Side-chain changes in a minibinder for a DjlA N-terminal domain protein

The target was a co-chaperone DjlA N-terminal domain-containing protein from Bacteroidota.

Target sequence: MASNDSSKNFQLGLLYLSHILISADGVIHEAEEKALIKFKEDEKIPTPLFDEFQRDVKTKKLSAIYQRGIEMMNKCTAAEKKKAFTHLFKLCAVDGSIHVKEVKLLLYSSKMTDADLNEIMVEAAKSLPK

Starting binder sequence: DEELEELLKEQKKGLREIIKLVKEIIELAKKHDGEDAKEAERAAYILLYLASRLVGDDDEDEEDIEELEIILEDLMKAVEKLQKFLERIEKKQ

Here is the predicted structure of the unmutated complex.
Amino acid sequence: MASNDSSKNFQLGLLYLSHILISADGVIHEAEEKALIKFKEDEKIPTPLFDEFQRDVKTKKLSAIYQRGIEMMNKCTAAEKKKAFTHLFKLCAVDGSIHVKEVKLLLYSSKMTDADLNEIMVEAAKSLPK
Amino acid sequence: DEELEELLKEQKKGLREIIKLVKEIIELAKKHDGEDAKEAERAAYILLYLASRLVGDDDEDEEDIEELEIILEDLMKAVEKLQKFLERIEKKQ
């Protein structure tokens, strides 16, 4: 009964929530766009799914994108949620600091999807400089 | 509006309490050797950073109050989990 559908839910959830975090202050930075392409490569996101995501962000309201991201993430396993939110936390730190709006959105989203904040912080801390 | 300001004030007090507890966790973690204690210390530094950014935010409105209340609950759970983790490390000593 295990299926690759959870992989699709994870992939879309990660992309949609990533876009919302990138858009939180109303500015998209080139480094953050590069991070989305790296997510595609690292998580082997199929081009058709990535194209679907790109079409959605061009045509839908941010609220609809967020709602879909939350819906997809709520269908993920606990392990997938941890992995996704670890990526999202790292994305927020890509410029060397995390904006307050991104902090609020990351923490609120992790709660709304029942992701384990402690596990996320521990996992993310492995890749942060001391 | 006076009610809004009082709610924001209480939330900022909650964040400052989290910061105080996290600083205590960091100091406790530093007393122990081992990768488990170092992981707890690093996670506590992340919590300290996140709570500090939230306390410094002066741009809150009515929508932020409900979001922040939910966030505070989750942050306090994270603090409690780290405290329990360090208590287990101390017992193994």

All structures and binding effects described here were predicted from modelled interfaces, not measured.

The starting binder served as the template for a variant combining Arg42→His, Ile71→Leu and Leu75→Ile. Arg42 lay near the target's like-charged Lys130, Ile71 rested on its Lys104, Leu107 and Tyr108, and Leu75 touched its Leu107. Computationally, the variant bound far less favorably than the template. It had no reliable placement on the target, so contacts could not explain the loss.

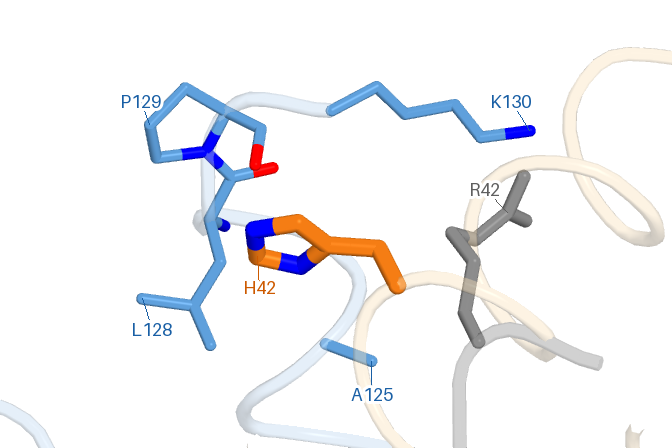
Arg42→His overlaid on the template's pose near target Ala125, Leu128 and Lys130, with the old side chain gray, the new one orange and target residues blue. These views use one predicted model apiece and draw its polar contacts as dashes; the text follows the consensus of the predictions, so the two can differ.

The next variant carried Tyr49→Arg, Asp74→Gln and Lys77→Glu. Tyr49 touched target Ile98, Asp74 lay against target Lys111, and Lys77 sat near that same positive charge. Together, the changes were predicted to strengthen binding, and this variant became the template. Arg49 still touched Ile98, while Gln74 hydrogen-bonded to target Ser110 and the backbone of Leu107 and contacted Leu107 and Leu117. Glu77 formed a salt bridge with Lys111. The added hydrogen bonds and the switch from repulsion to attraction may both have helped.

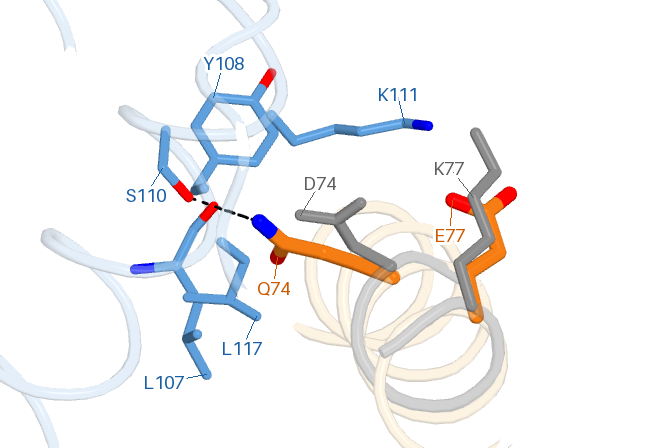
Asp74→Gln and Lys77→Glu beside target Leu107, Ser110, Lys111 and Leu117.

Arg42→Glu and Arg53→Lys were then paired. In the template, Arg42 touched target Ala125, while Arg53 hydrogen-bonded to the backbone of target Ile98 and lay across Ile98, Val100 and Val103. Our model estimated that the pair greatly diminished binding. No dependable complex emerged, leaving the roles of the charge reversal and the shorter basic side chain unresolved.

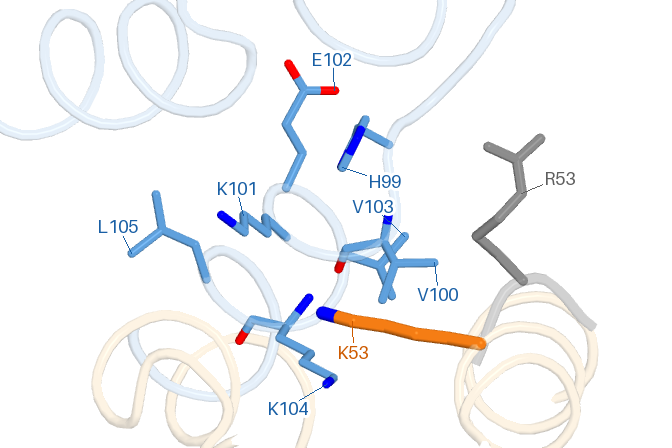
Arg53→Lys overlaid on the template's pose near target Val100, Val103 and Lys104.

Glu39→Leu and Leu50→Ala altered two residues of the binder's second helix, which touched target Val122 and Val103, respectively. With these changes, predicted binding came out much weaker than for the template. Leu39 reached target Val122, Ala125 and Lys126, but Ala50 only grazed Val103, and the binder's Gln74 no longer rested against target Leu107. Cutting leucine back to a methyl group probably left a hydrophobic space underfilled, although that change was not tested alone.

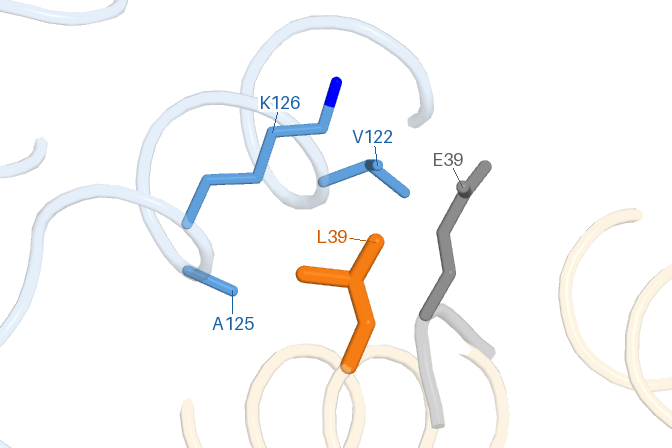
Glu39→Leu beside target Val122, Ala125 and Lys126.

Leu68→Asp and Ile71→Leu lay in the binder's third helix, where Leu68 brushed target Lys104 and Ile71 contacted Lys104 and Leu107. In the calculations, this variant bound less favorably than the template. Asp68 made a salt bridge with Lys104, and Leu71 added target Tyr108 to its contacts. However, the binder's Arg53 and Leu54 lost touch with target Val100 and Val103, respectively, among other shifts. The new ion pair may not have repaid the disturbed packing.

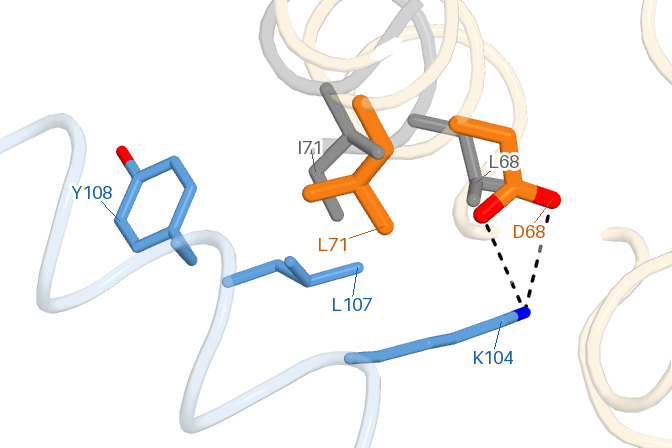
Ile71→Leu and Leu68→Asp beside target Lys104, Leu107 and Tyr108.

Leu47→Tyr replaced a second-helix residue that rested on target Met121. This single change was predicted to weaken binding severely, and the variant had no trustworthy pose. A plausible inference was that a rigid ring with a polar hydroxyl did not fit the space that leucine occupied against the methionine.

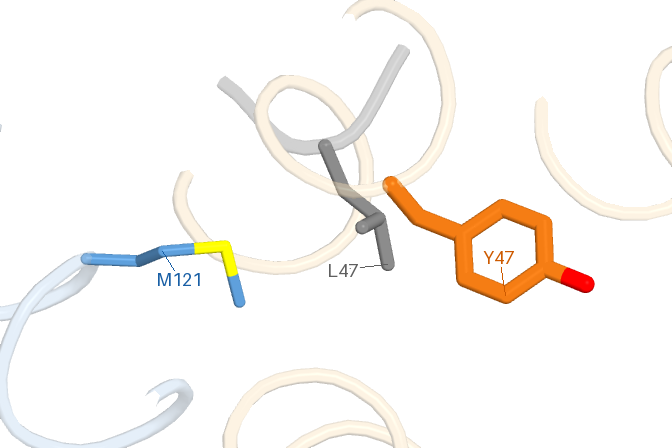
Leu47→Tyr overlaid on the template's pose near target Met121.

Another variant combined Glu39→Phe with Ile46→Leu. Glu39 touched target Val122, and Ile46 spanned target Met121, Ala124 and Ala125. Our model estimated that these changes diminished binding. Phe39 lay against target Lys126 instead, and Leu46 retained only Met121. The binder's Arg42 gained a backbone hydrogen bond to target Ala125, but its Gln74 lost the one to target Leu107. Poorer coverage of the two alanines, or a small shift of the whole binder, could have been responsible.

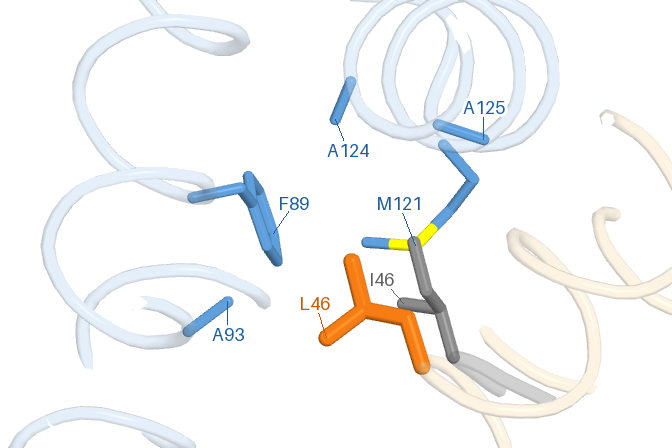
Ile46→Leu near target Met121, Ala124 and Ala125.

Ile71→Glu put an acid in place of the branched hydrocarbon that contacted target Lys104 and Leu107. With Glu71, computed binding was far weaker than for the template, and the binder could not be placed with confidence. Despite the nearby lysine, this position seemed to need nonpolar packing, since a carboxylate pressed against leucine would give up water with little in return.

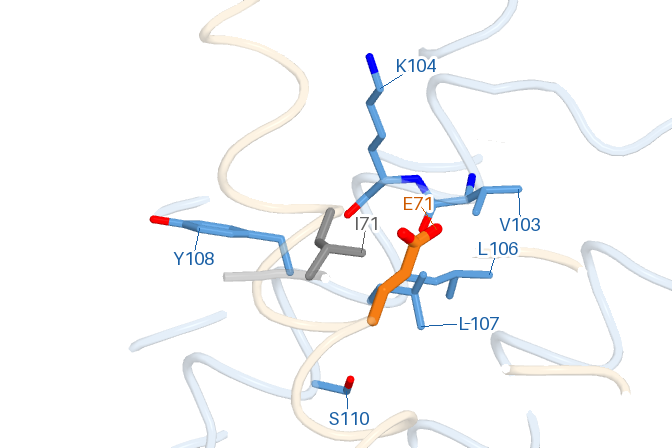
Ile71→Glu overlaid on the template's pose near target Lys104, Leu107 and Tyr108.

Leu50→Met and Ile70→Val were made together. Leu50 touched target Val103, and Ile70 lay on target Tyr108, Lys111 and Met112. Computationally, the variant bound more favorably than the template, which it replaced. Val70 kept the same partners, whereas Met50 reached target Phe89 and Leu107 as well as Val103. A few contacts elsewhere lapsed, including the hydrogen bond from binder Gln74 to the Leu107 backbone. The long, flexible methionine probably filled the hydrophobic patch better, though the valine may also have contributed.

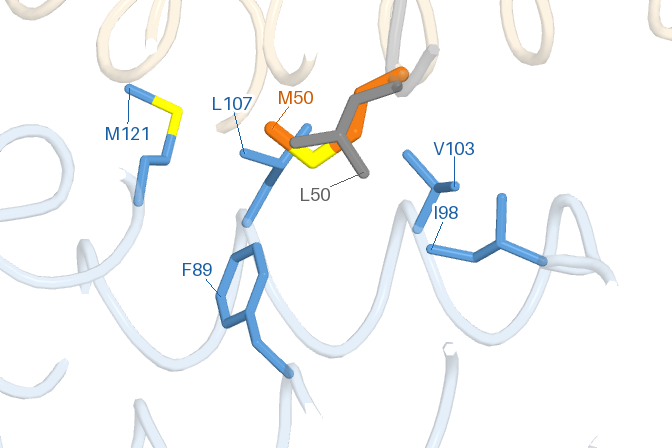
Leu50→Met among target Phe89, Val103 and Leu107.

Arg49→Trp and Arg53→Phe exchanged two charged residues for aromatic ones. In this template, Arg49 skimmed target Gly96 and Ser97, and Arg53 hydrogen-bonded to the backbone of target Ile98. The pair was predicted to weaken binding greatly. Both rings contacted Ile98, and Phe53 also met target Val100 and Val103, but the hydrogen bond disappeared, as did the contact between binder Val70 and target Met112. Two bulky rings may have been too much for this target loop, but the contacts did not establish the cause.

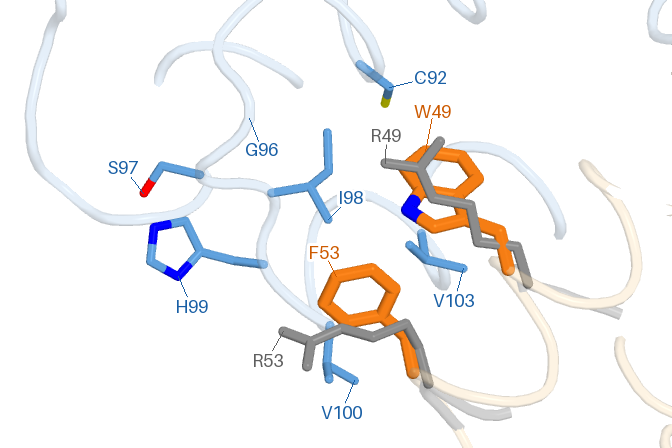
Arg53→Phe and Arg49→Trp near target Gly96, Ser97, Ile98, Val100 and Val103.

Met50→Phe changed the residue nestled among target Phe89, Val103 and Leu107. Our model estimated that it diminished binding. Phe50 kept those partners and added target Ile98 and Leu106, while binder Val70 parted from target Met112. Touching more residues was therefore no guarantee of a better fit, and the rigid ring may have adapted less well than the methionine chain.

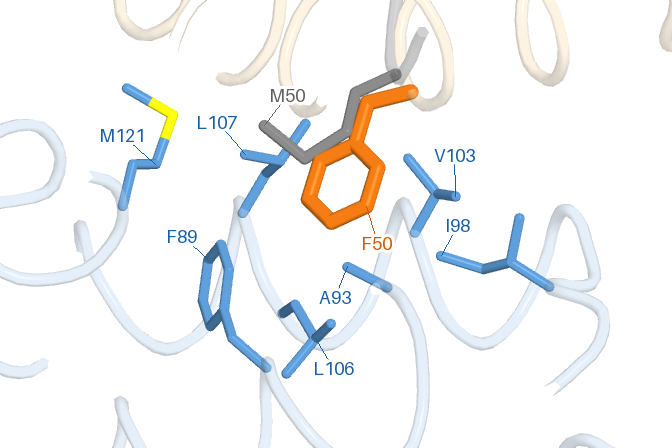
Met50→Phe among target Phe89, Ile98, Val103, Leu106 and Leu107.

Leu54→Gln was combined with Gln74→Asp. Leu54 rested on target Val103 and Lys104, while Gln74 hydrogen-bonded to target Ser110 and touched Lys111 and Leu117. With both changes, predicted binding came out far weaker than for the template, and no credible pose was found. Because the starting binder had accommodated Asp74, the polar glutamine at a hydrophobic contact was a likely contributor, though reversing the earlier change may have added to the loss.

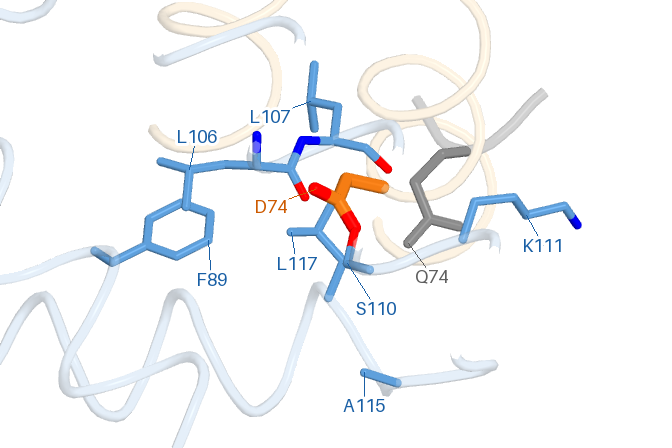
Gln74→Asp overlaid on the template's pose near target Leu107, Ser110, Lys111 and Leu117.

Gln74→Asn shortened the same side chain, which lay against target Ser110, Lys111 and Leu117, by one methylene group. Computationally, this variant bound more favorably than the template and took its place. Asn74 preserved those interactions and restored the hydrogen bond to the backbone of target Leu107. Nearby, binder Glu73 and Ala78 settled against target Lys111 and Leu117, respectively. The shorter amide apparently let the helices sit more snugly while still donating a hydrogen bond, which a charged aspartate cannot do.

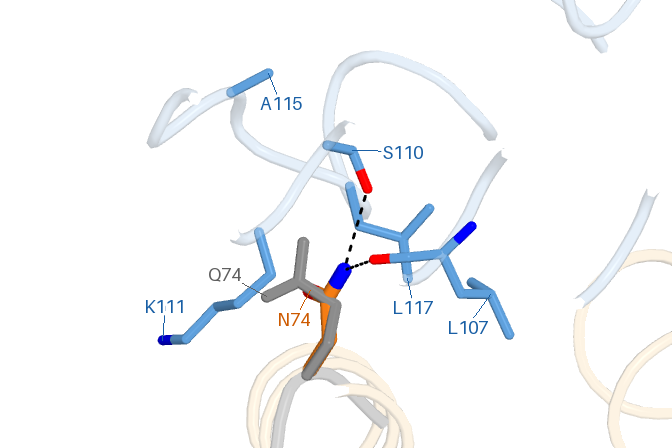
Gln74→Asn beside target Leu107, Ser110, Lys111 and Leu117.

The following variant contained Ile46→Met and Glu67→Ile. Ile46 touched target Met121 and Ala125, and Glu67 lay on target Tyr108. The changes left predicted binding essentially unchanged, and the template was retained. Met46 kept Met121 and traded Ala125 for target Leu128, while Ile67 still met Tyr108. These looked like exchanges of similar value, although opposing effects could have cancelled.

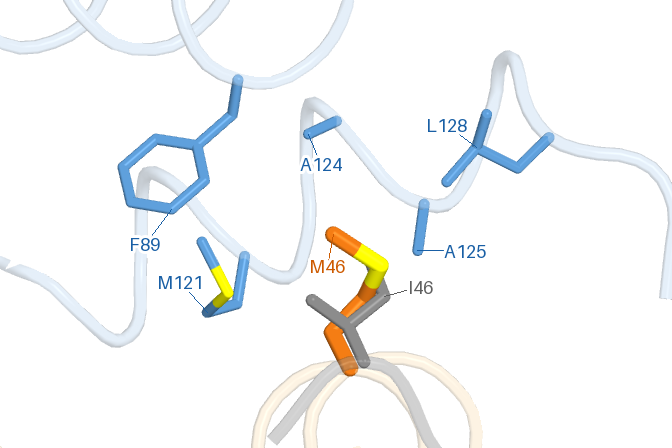
Ile46→Met near target Met121, Ala125 and Leu128.

Leu82→Phe enlarged a third-helix residue that made only glancing contact with target Asn118. Our model estimated that it did not appreciably change binding, and it was not carried forward. Phe82 lay against target Asn118 and Met121, but binder Arg42 lost its contact with target Ala125. The gain in one place may have been offset by the loss in the other.

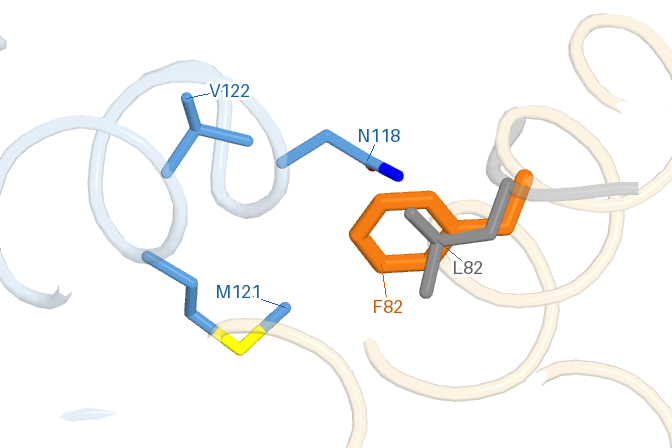
Leu82→Phe beside target Asn118, Met121 and Val122.

Leu82→Phe was next combined with Arg53→Leu. Leu82 again began at the fringe of target Asn118, while Arg53 hydrogen-bonded to the backbone of target Ile98 and touched Ile98 and Val103. With this pair, computed binding was about equal to that of the template, which stayed in place. Phe82 made the same contacts as before, and Leu53 touched Ile98 without a hydrogen bond. That bond thus seemed dispensable here, so its loss alone was unlikely to explain the earlier results with Lys53 and Phe53.

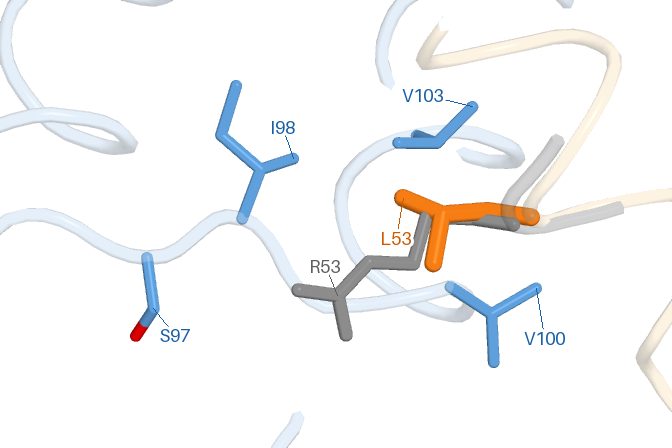
Arg53→Leu near target Ser97, Ile98, Val100 and Val103.

A related variant carried Arg53→Leu, Leu82→Phe and Ile89→Val. The first two replaced the residues at target Ile98 and Asn118 once more, whereas the binder's Ile89 had no persistent target contact. Computationally, the variant bound comparably to the template, and it was not adopted. Val89 likewise stayed clear of the target, Phe82 met Asn118 and Met121, and Leu53 only brushed target Ile98, Val100 and Val103. This again suggested that close contact at position 53 was not essential.

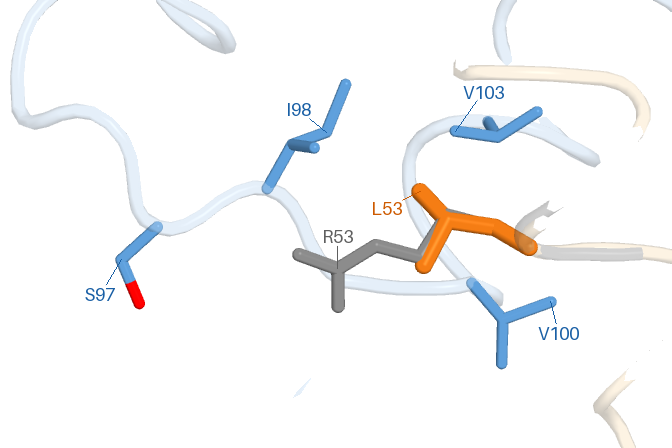
Arg53→Leu in the triple variant, near target Ile98, Val100 and Val103.

Arg88→Ala removed a long, charged side chain that had no lasting contact with the target. The change left predicted binding much as it was, and the template was kept. Ala88 made no stable contact either, as expected for a position outside the interface.

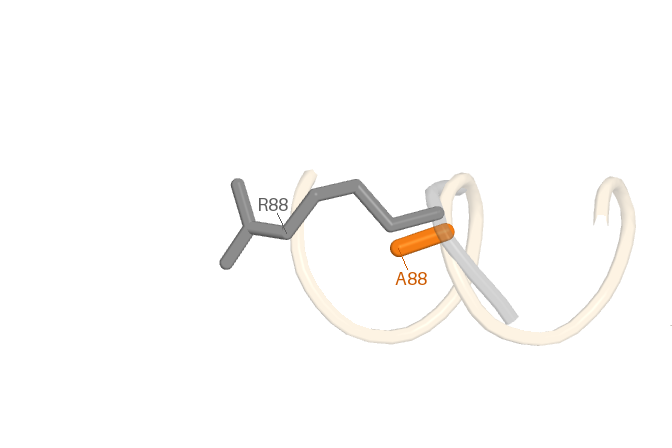
Arg88→Ala, with no target residue close enough to be drawn.

Ala78→Val and Lys81→Arg enlarged two residues about a turn apart on the third helix. Ala78 touched target Leu117, and Lys81 formed a salt bridge with target Asp116 and lay against Asn118. Our model estimated that the pair sharply diminished binding. Arg81 kept both interactions and Val78 added Asn118, so the contacts did not account for the decline. Valine may have crowded a close approach between the helices, and its branching also suits a helix less well than alanine.

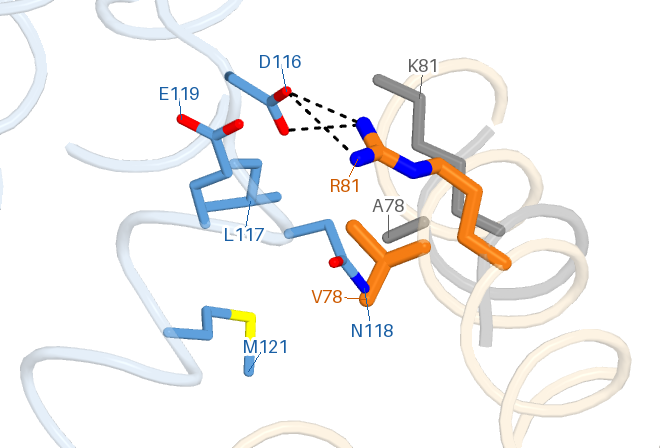
Ala78→Val and Lys81→Arg beside target Asp116, Leu117 and Asn118.

The best design overall was the template carrying Tyr49→Arg, Leu50→Met, Ile70→Val, Asp74→Asn (by way of glutamine) and Lys77→Glu. It had a confidently modelled interface and was predicted to bind far better than the starting binder.

Final binder sequence: DEELEELLKEQKKGLREIIKLVKEIIELAKKHDGEDAKEAERAAYILLRMASRLVGDDDEDEEDIEELEVILENLMEAVEKLQKFLERIEKKQ

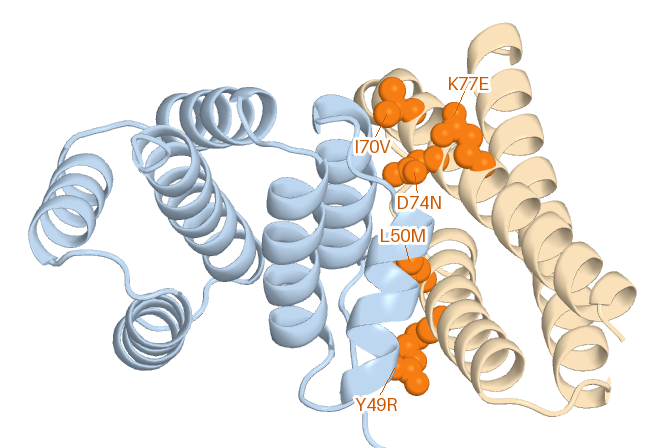
The whole final complex, with the target pale blue, the binder pale orange and the side chains that differ from the start as orange spheres.

Against this target, the predictions favored an aliphatic center contributed by the binder's second and third helices. They favored flexible methionine at position 50 against target Phe89, Val103 and Leu107, with Leu54 on Val103 and Lys104, Ile71 and Leu75 on Leu107, and Ile46 and Leu47 on Met121. Position 74 did best with a short, neutral amide that bonded to target Ser110 and the Leu107 backbone. Around this center, the preferred design matched the target's charges, with Asp57 and Asp64 facing Lys104, Glu73 and Glu77 facing Lys111, and Lys81 facing Asp116. Binder positions 82 and 88 tolerated change, as did 46, 53, 67 and 89 in particular combinations.

The predictions argued against aromatic rings at binder positions 47 and 50 and an acid at 71. Less certainly, because the changes came in pairs, they disfavored alanine at 50, a polar residue at 54, rings at both 49 and 53, and added bulk at 78 and 81. Overall, they favored side chains matched in size and polarity to their sites over those that simply touched more of the target.